On one helix of this target, a phenylalanine sits at the surface with its ring available to a partner. It is the only aromatic residue in the site we will look at, and its neighbors are a mix: greasy leucines and valines, a glutamine, a few charges. The question for this talk is what a binder should place against such a patch.

The target is UPF0235 protein EYC69_13265, from Bacteroidota, and the binder is a nanobody. Every structure and every binding effect described here was computed, not measured at the bench.

Target sequence: MTLFVRIKPNQRLDLIERVNNEWQIRLKAPAVDGKANDHLLTFLSQVLNLPKAAILIKRGHSSRMKYLEINATTDYVLGKLEALVNE

Starting nanobody: QVQLVESGGGLVQAGASLRLSCAASGSFSGSGRITFGWYRQAPGKQRELVAAINDNDGSTNYADSVKGRFTISRDRAKNMVYLQMNSLKPEDTAVYYCNFQNKSRGSYQLSWGQGTQVTVSS

The predicted pose of the binder on its target:
């Protein structure tokens, strides 16, 4: 499945949130492309309980908007994220 | 932001006890469902839950493999989370991580400590 996320690097915490019908991820990692991207994959791997290799950045290398290819069903990924942010 | 620092790991013999400490610093959003936990990761294995404590109501949860041997506790005044580990076995050898989770309306925060090594020799 494909997931669209907005990334905020250089934050004081790691957090995923739902903002205006978009997924936003705040990361403690610095705004250096390789480090922010690696931290993103590590964070999502932990949040989704998926292998890090199951999550690929397909598009958006220099953009705050990233397109992720995730080797899991839409129902699993969105169901997991919705359960984490609703309550 | 929340910062977590583990201590108390070491090398011990089977049957020994250890107490792990996690110093939690920073501020939490007051409206979330807050859970502190201990996880562990042995070489070649995935990180697994050991014990968790809900900071709102004090309820606890343990992995089956540690029930009756390990106890998680929370000292809110000192901002500490502890894991008392009794009757240690070689199978308990792992890096132990303190964990903080905050489920708020519309967001999920996840924080880890750097880990402390526990080695149990036979």
């Amino acid at each position: 499945m494909t997931l669209f996320v907005r990334i905020k690097p250089n934050q004081r915490l790691d957090l995923i949130e739902r903002v205006n019908n978009e997924w936003q991820i705040r990361l403690k990692a610095p705004a250096v492309d390789g480090k922010a991207n690696d931290h993103l994959l590590t964070f999502l791997s932990q949040v989704l309980n998926l292998p890090k290799a199951a999550i690929l950045i397909k598009r958006g290398h220099s953009s705050r908007m990233k397109y992720l290819e995730i080797n899991a069903t839409t129902d699993y990924v969105l169901g997991k994220l919705e359960a984490l942010v609703n309550e | 932001q929340v910062q977590l620092v583990e201590s108390g790991g070491g090398l011990v013999q089977a049957g020994a006890s250890l107490r792990l400490s996690c110093a939690a610093s920073g501020s939490f959003s007051g409206s979330g469902r807050i859970t502190f936990g201990w996880y562990r990761q042995a070489p070649g294995k995935q990180r697994e839950l050991v014990a968790a404590i809900n900071d709102n109501d004090g309820s606890t949860n343990y992995a089956d493999s540690v029930k009756g041997r390990f106890t998680i506790s929370r000292d809110r005044a000192k901002n500490m989370v502890y894991l008392q580990m009794n009757s240690l076995k070689p199978e308990d050898t792992a890096v132990y991580y303190c964990n903080f989770q905050n489920k708020s309306r519309g967001s999920y925060q996840l924080s880890w400590g750097q880990g402390t090594q526990v080695t149990v020799s036979s």

Numbering simply runs along each chain. That phenylalanine is the target's F43, with Q46 and V47 on the same helix. Beside them lie a strand, L15 to R18, the loop before it, Q11 to D14, and a second helical stretch, L84 to N86, followed by E87.

In the starting model, the nanobody's CDR3 did most of the work. Backbone hydrogen bonds ran from G106 to the target's R18 and V85, from Y108 to I16, and from L110 to D14. The Y108 side chain packed on I16, V47 and L84, K103 packed on L84, S107 on L15 and E17, and Q109 on L13. From the framework, W112 met Q46 and Q1 met R12. This was the first reference.

## K103->I / S107->V

These two CDR3 mutations were predicted to destabilize the complex strongly, so the reference stayed. In it, K103 packed on the target's L84, and S107 on L15 and E17. The variant gave no placement firm enough to read new contacts from. Both mutations swapped a polar side chain for a greasy one, which probably suited the charged E17 poorly, but the pair cannot be separated.

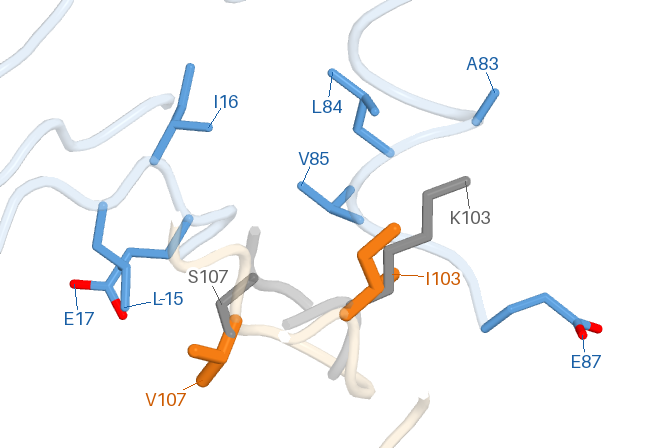
K103->I and S107->V near the target's L15, E17 and L84, with the old side chains gray, the new ones orange and the target's residues blue, the variant being laid onto the earlier pose. In every panel, a dashed line is a polar contact in that particular model; only those that persist from model to model count as bonds in the text.

## R33->K / Q109->A

This variant was predicted to stabilize the complex strongly, and both mutations were carried forward. In CDR1, residue 33 had no steady target contact before or after. In CDR3, Q109 had packed on the target's L13, while A109 packed on L15. The nanobody's first residues also engaged: the Q1 side chain hydrogen-bonded to the backbone of K28, and V2 paired backbone to backbone with R12. W112 lost its hydrogen bond to Q46. A smaller side chain at 109 may have let the chains sit closer, though R33->K could have contributed.

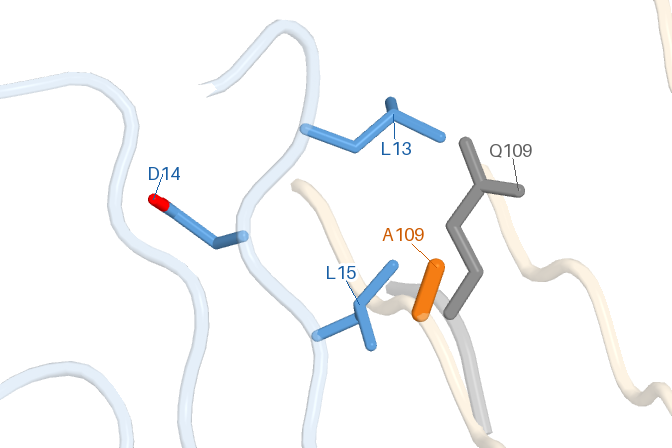
Q109->A in CDR3, beside the target's L13, D14 and L15.

## S27->D / L110->H

Against the new reference, this variant was predicted to destabilize the complex. S27, in CDR1, had used its backbone to hydrogen-bond to the target's R12; D27 held no steady contact. In CDR3, L110 had packed on Q46 and V47. H110 kept the backbone pairing with D14 and gained a hydrogen bond to Q46, but it packed on F43 and Q46 and no longer on V47. The contacts of Q1 and V2 with K28 and R12 disappeared too. Histidine is more polar than leucine, a likely poor match for V47.

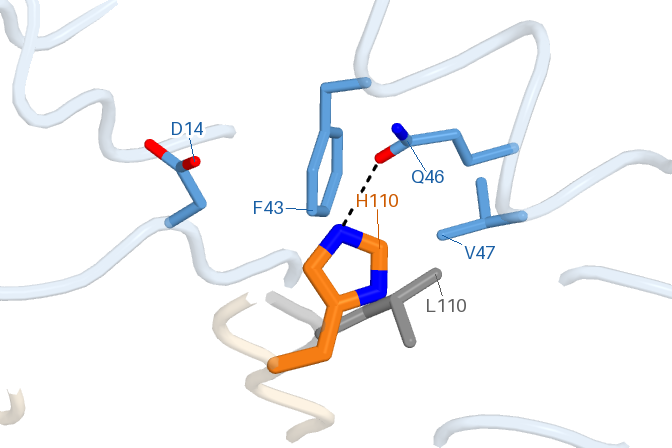
L110->H in CDR3, with the target's D14, F43, Q46 and V47.

## K103->I / L110->T

The prediction here was strong destabilization, and the reference was kept. K103 had reached the backbone of the target's A83 with its side chain while packing on L84 and E87. I103 packed on K80, A83 and L84 instead. T110 lost everything L110 had offered: the backbone pairing with D14 and the packing on Q46 and V47. The whole nanobody also settled in a different pose, so these contacts cannot be compared one for one. Threonine is smaller and more polar than leucine, which probably left V47 poorly covered.

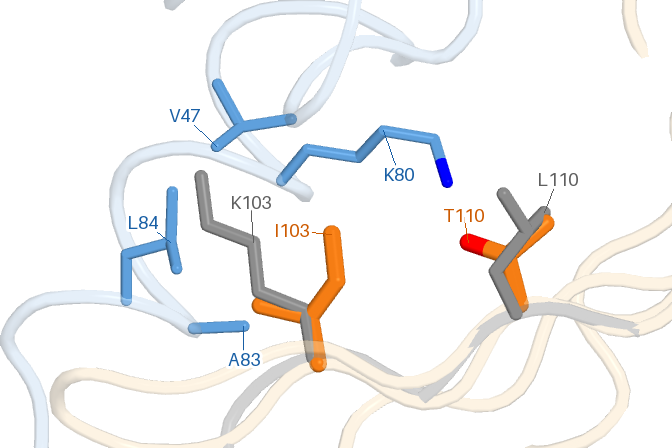
K103->I and L110->T near the target's V47, K80, A83 and L84, with the old binder laid onto the new pose.

## K103->R / A109->W

Together these mutations were predicted to destabilize the complex strongly. R103 kept the positive charge of K103 but only grazed the target's A83 and L84, losing the hydrogen bond to A83 and the packing on E87. W109 packed on L13 and L15, more than A109 had managed, and W112 regained its hydrogen bond to Q46. Against that, Q1 and V2 let go of K28 and R12. The bulk of tryptophan may have pushed the nanobody's first residues away, but arginine was changed in at the same time.

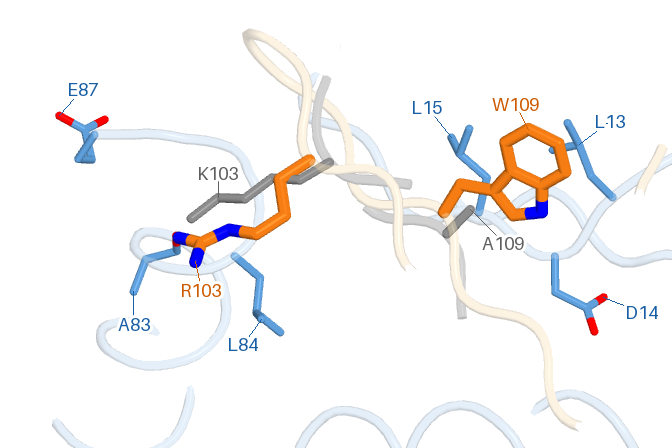
K103->R and A109->W, with the target's L13, L15, A83, L84 and E87.

## F100->Y / Y108->H

This CDR3 variant was predicted to destabilize the complex, and neither mutation was kept. Y100 packed on the target's L13, where F100 had made only slight contact. H108 held the backbone pairing with I16 and added a side-chain hydrogen bond to the backbone of L84, yet it gave up the packing on V47. Elsewhere, K103 lost its packing on L84 and L110 lost Q46. Histidine's smaller, more polar ring probably covered this greasy pocket less well than tyrosine's.

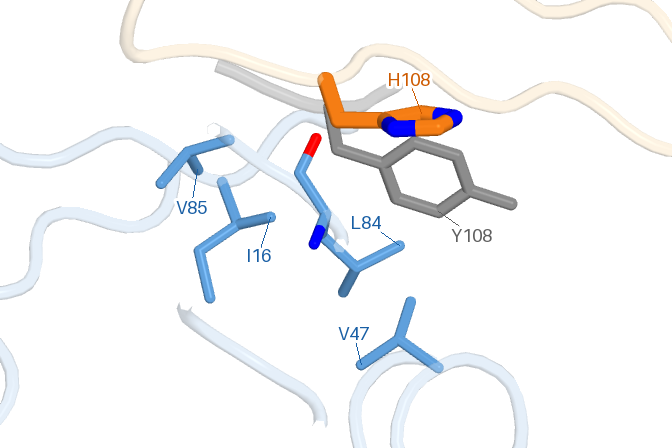
Y108->H in CDR3, beside the target's I16, V47, L84 and V85.

## Y108->L / A109->R

A strong destabilization was predicted for this pair. In the reference, Y108 paired with the backbone of the target's I16 and packed on V47 and L84, while A109 packed on L15. No reliable placement came out for the variant, so its contacts are unknown. One plausible reason is that arginine brought a long, charged side chain to a spot next to leucine; the loss of the aromatic ring at 108 could matter as well.

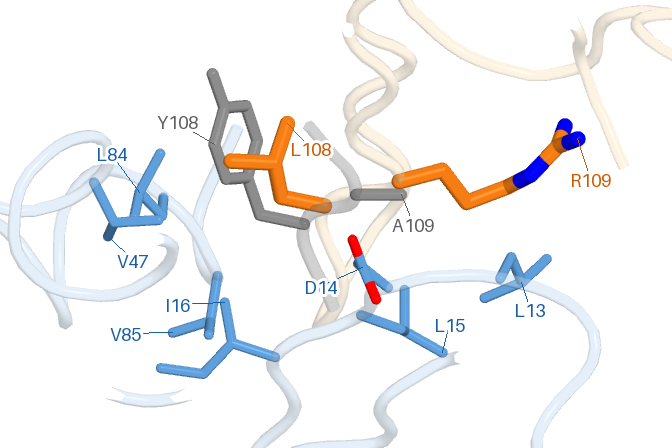
Y108->L and A109->R, with the target's L13, L15, I16, V47 and L84.

## Y108->F / L110->F

This variant, too, was predicted to destabilize the complex strongly. F108 differs from Y108 only by a missing hydroxyl, and L110->F exchanged one greasy side chain for a larger one. The reference had Y108 on the target's V47 and L84, and L110 on Q46 and V47. The model could not place the variant with confidence. Since both new residues are hydrophobic, grease alone was evidently not enough; the extra size at 110 may have been hard to fit.

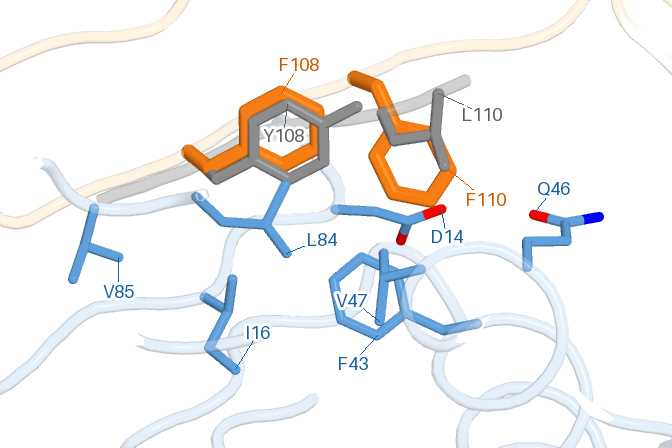
Y108->F and L110->F, near the target's D14, I16, F43, Q46, V47 and L84.

## K103->R / Y108->I

Again the complex was predicted to be strongly destabilized, and the reference did not move. At stake were K103's contacts with the target's A83, L84 and E87, and Y108's with I16, V47 and L84. What replaced them cannot be said, as the predicted pose was too uncertain. Isoleucine is hydrophobic but lacks an aromatic ring, which likely made it a weaker cover for V47 and L84. The arginine may share the blame.

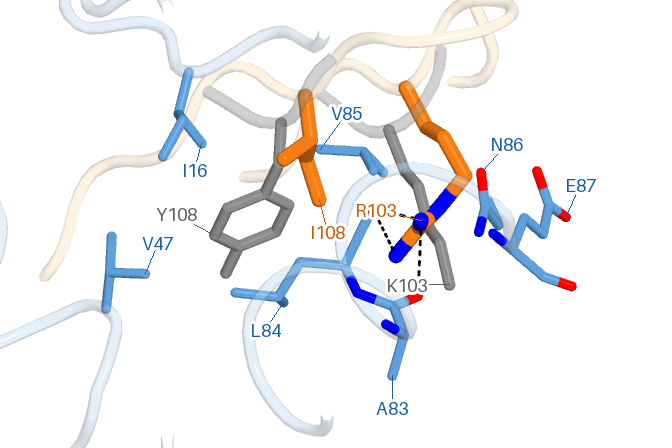
Y108->I and K103->R, beside the target's I16, V47, A83, L84 and E87.

## S27->W / S107->Y

This variant was predicted to destabilize the complex. W27, in CDR1, made only a light touch on the target's R12, where the backbone of S27 had formed a hydrogen bond. In CDR3, Y107 packed on both L15 and E17, while S107 had packed on E17 alone. So the contact gained at 107 did not pay for the whole change. Tryptophan's bulk probably cost the backbone contact at R12.

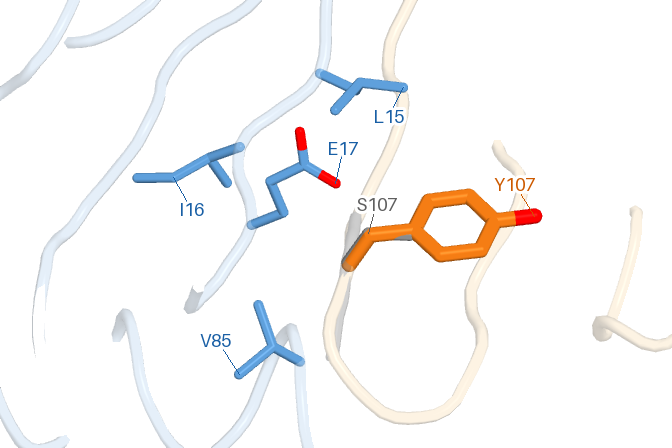
S107->Y in CDR3, with the target's L15, I16, E17 and V85.

## G106->N / L110->I

The predicted effect was strongly destabilizing. G106 had no side chain to offer, but its backbone paired with the target's R18 and V85. L110 paired with D14 and packed on Q46 and V47. The variant's pose was not dependable, so neither new residue can be followed. Asparagine added a side chain where glycine had none, and that may have crowded the pairing. Isoleucine, as greasy as leucine but branched differently, was no safe substitute in this pair.

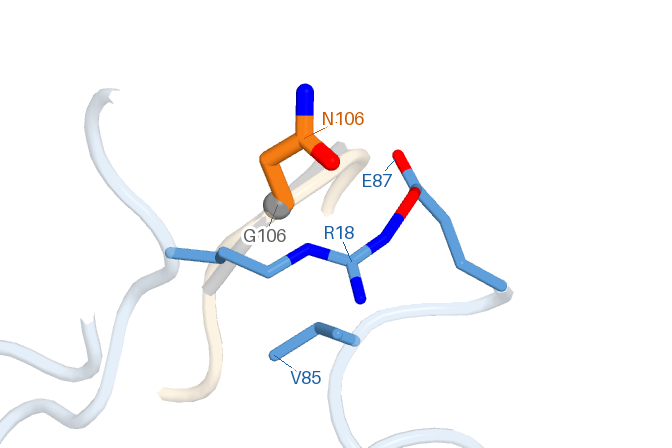
G106->N in CDR3, near the target's R18, V85 and E87.

## F100->M / Y108->W

This variant was predicted to destabilize the complex strongly, although its contacts at 108 looked richer. W108 kept the backbone pairing with the target's I16 and packed on I16, F43, V47 and L84. K103 gained a hydrogen bond to the backbone of N86. On the other side, M100 lost the slight touch on L13, and Q1 and V2 came away from K28 and R12. Tryptophan's extra size may have shifted the nanobody, but the contacts do not settle the matter.

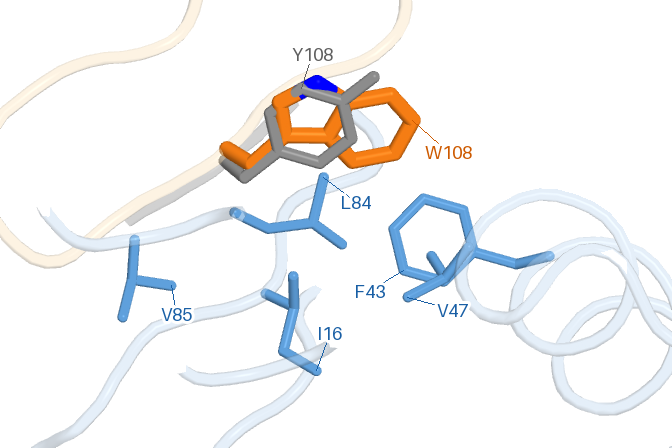
Y108->W in CDR3, with the target's I16, F43, V47, L84 and V85.

## T35->I / S104->G

Here the complex was predicted to be stabilized, and both mutations joined the reference. I35, in CDR1, touched the target no more than T35 had, so the contacts do not explain its part. In CDR3, S104 had only brushed V85, whereas G104 paired backbone to backbone with L84. Next to it, R105 paired with V85, and K33 formed a salt bridge with E87. K103 lost its packing on L84. Glycine's lack of a side chain probably let the loop come close to L84.

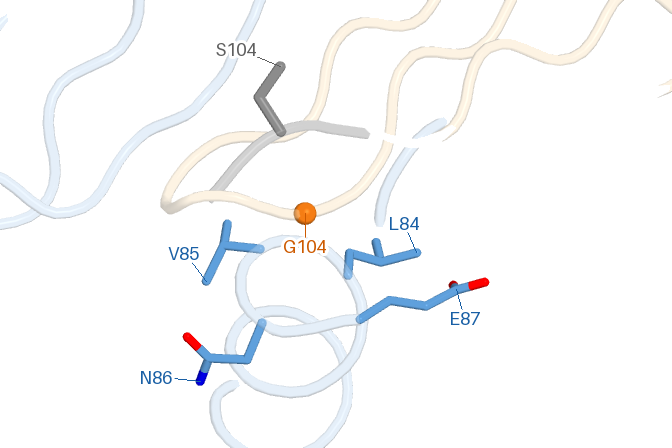
S104->G in CDR3, beside the target's L84, V85, N86 and E87.

## G104->K / L110->P

Measured against the updated reference, this variant was predicted to destabilize the complex strongly. K104 lost the backbone pairing with the target's L84 and barely reached V85. P110 lost the pairing with D14 and the packing on Q46 and V47, leaving a faint touch on F43. Q1 and V2 also dropped their hydrogen bonds to K28 and R12. Proline has no backbone NH to give, which may have hurt the pairing at 110.

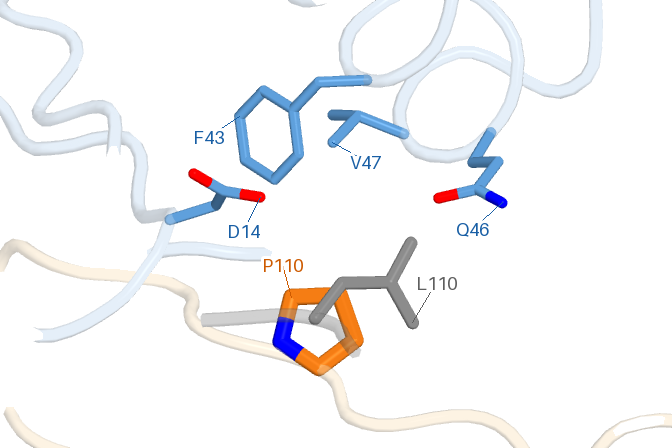
L110->P in CDR3, with the target's D14, F43, Q46 and V47.

## G32->S / S107->V

The pair was predicted to destabilize the complex strongly. Residue 32, in CDR1, had no steady contact with the target in either form. In CDR3, V107 packed on L15 and paired its backbone with V85, but it left E17, on which S107 had packed. Q1 and V2 also lost K28 and R12. Valine is nonpolar, probably a poorer neighbor than serine for a charged glutamate.

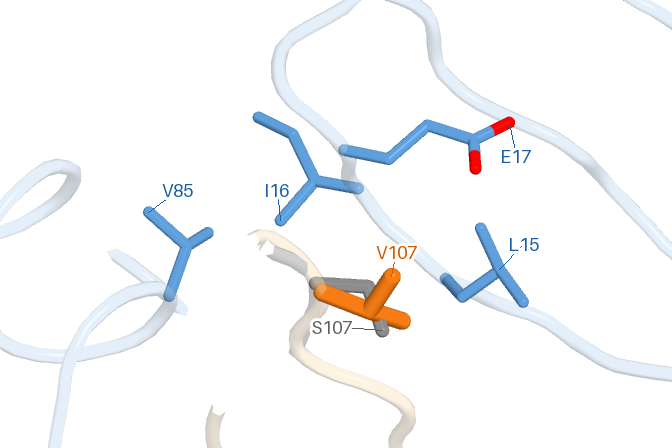
S107->V in CDR3, near the target's L15, I16, E17 and V85.

## G104->V / S107->F

For this variant the prediction was strong destabilization. The reference had G104 paired with the backbone of the target's L84 and S107 packed on E17. No trustworthy pose emerged to show what V104 and F107 did. Both mutations added bulk, which may have been too much for a loop lying close to the target.

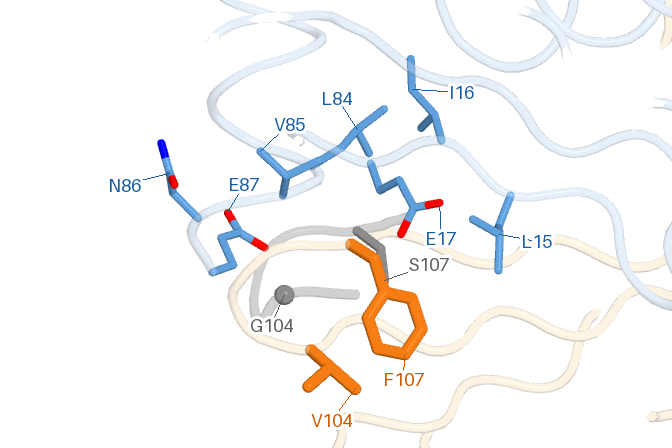
S107->F and G104->V, with the target's L15, E17, L84, V85 and E87.

## G106->R / L110->D

This pair was predicted to destabilize the complex strongly, and the reference held. G106 had paired with the backbones of the target's R18 and V85, and L110 with D14. The variant's placement was too doubtful to interpret. D110 would have put a negative charge near the target's own D14, a likely repulsion, while R106 brought a large, positive side chain toward R18.

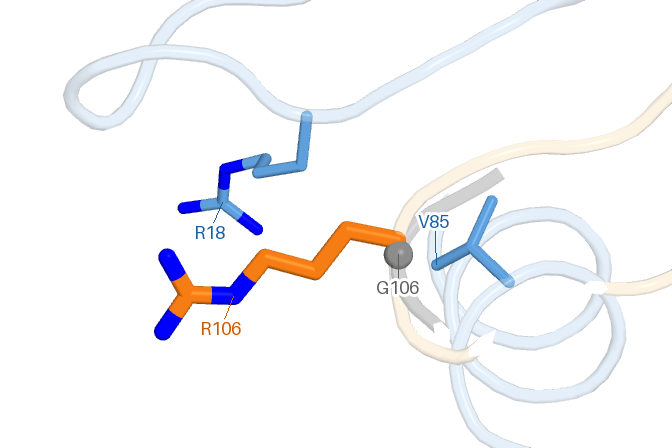
G106->R in CDR3, beside the target's R18 and V85, the variant being laid onto the earlier pose.

## G104->R / A109->L

Strong destabilization was predicted here as well. R104 only skimmed the target's V85 and E87 and lost the backbone pairing with L84. L109 packed on L13 and L15, where A109 had made light contact, and L110 newly packed on F43. Yet Q1 and V2 again lost K28 and R12. The added bulk at both positions probably cost more than the new packing returned.

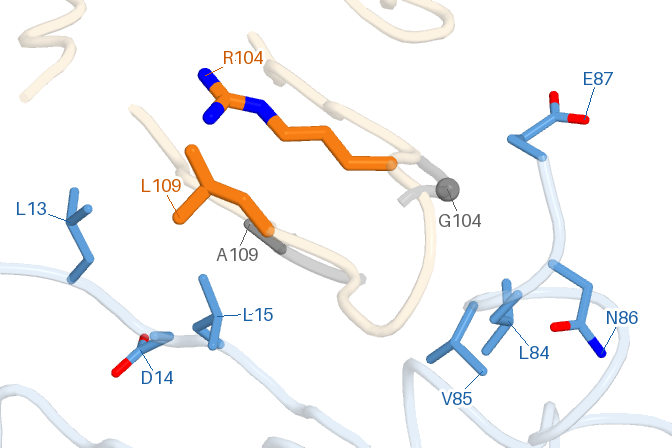
A109->L and G104->R, with the target's L13, L15, L84, V85 and E87.

The last reference was therefore the best design overall. It carries R33->K, Q109->A, T35->I and S104->G, and is predicted to be far more stable in complex than the starting nanobody, with moderate confidence in its interface.

Final nanobody: QVQLVESGGGLVQAGASLRLSCAASGSFSGSGKIIFGWYRQAPGKQRELVAAINDNDGSTNYADSVKGRFTISRDRAKNMVYLQMNSLKPEDTAVYYCNFQNKGRGSYALSWGQGTQVTVSS

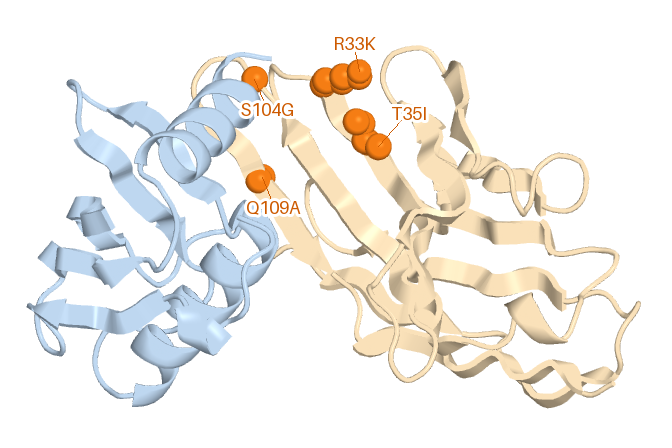
The whole final complex, with the target in pale blue, the nanobody in pale orange, and the side chains that differ from the start as orange spheres.

## What this target wants

Every variant changed two residues at once, so these lessons are what the predictions favor, not proof for any single mutation.

The center of the interface is the nanobody's Y108, on the target's I16, V47 and L84. The predictions favor tyrosine: histidine, leucine, phenylalanine, isoleucine and tryptophan all came with losses. Next to it, L110 covers Q46 and V47 and pairs with D14. Six replacements, polar, charged, aromatic or greasy, fared worse, so leucine's particular size and shape seem to matter.

At 104 and 106, glycine is favored. Both pair through their backbones, with L84 and with R18 and V85, and every side chain added there accompanied a strong loss. At 109, small alanine is favored over tryptophan, arginine and leucine; bulk there can gain contacts on L13 and L15 while the complex as a whole suffers.

At 107, beside E17, small, polar serine is the safer choice. At 103, near E87, lysine is favored; isoleucine lost, and so did arginine, so positive charge alone may not suffice. K33 can add a second salt bridge to E87. Serine at 27 and the nanobody's first two residues are worth protecting, since they hold R12 and K28.

Above all, avoid judging a mutation by its own new contacts. W108, W109 and L109 all packed on more of the target, and the variants carrying them were still predicted to bind far less well.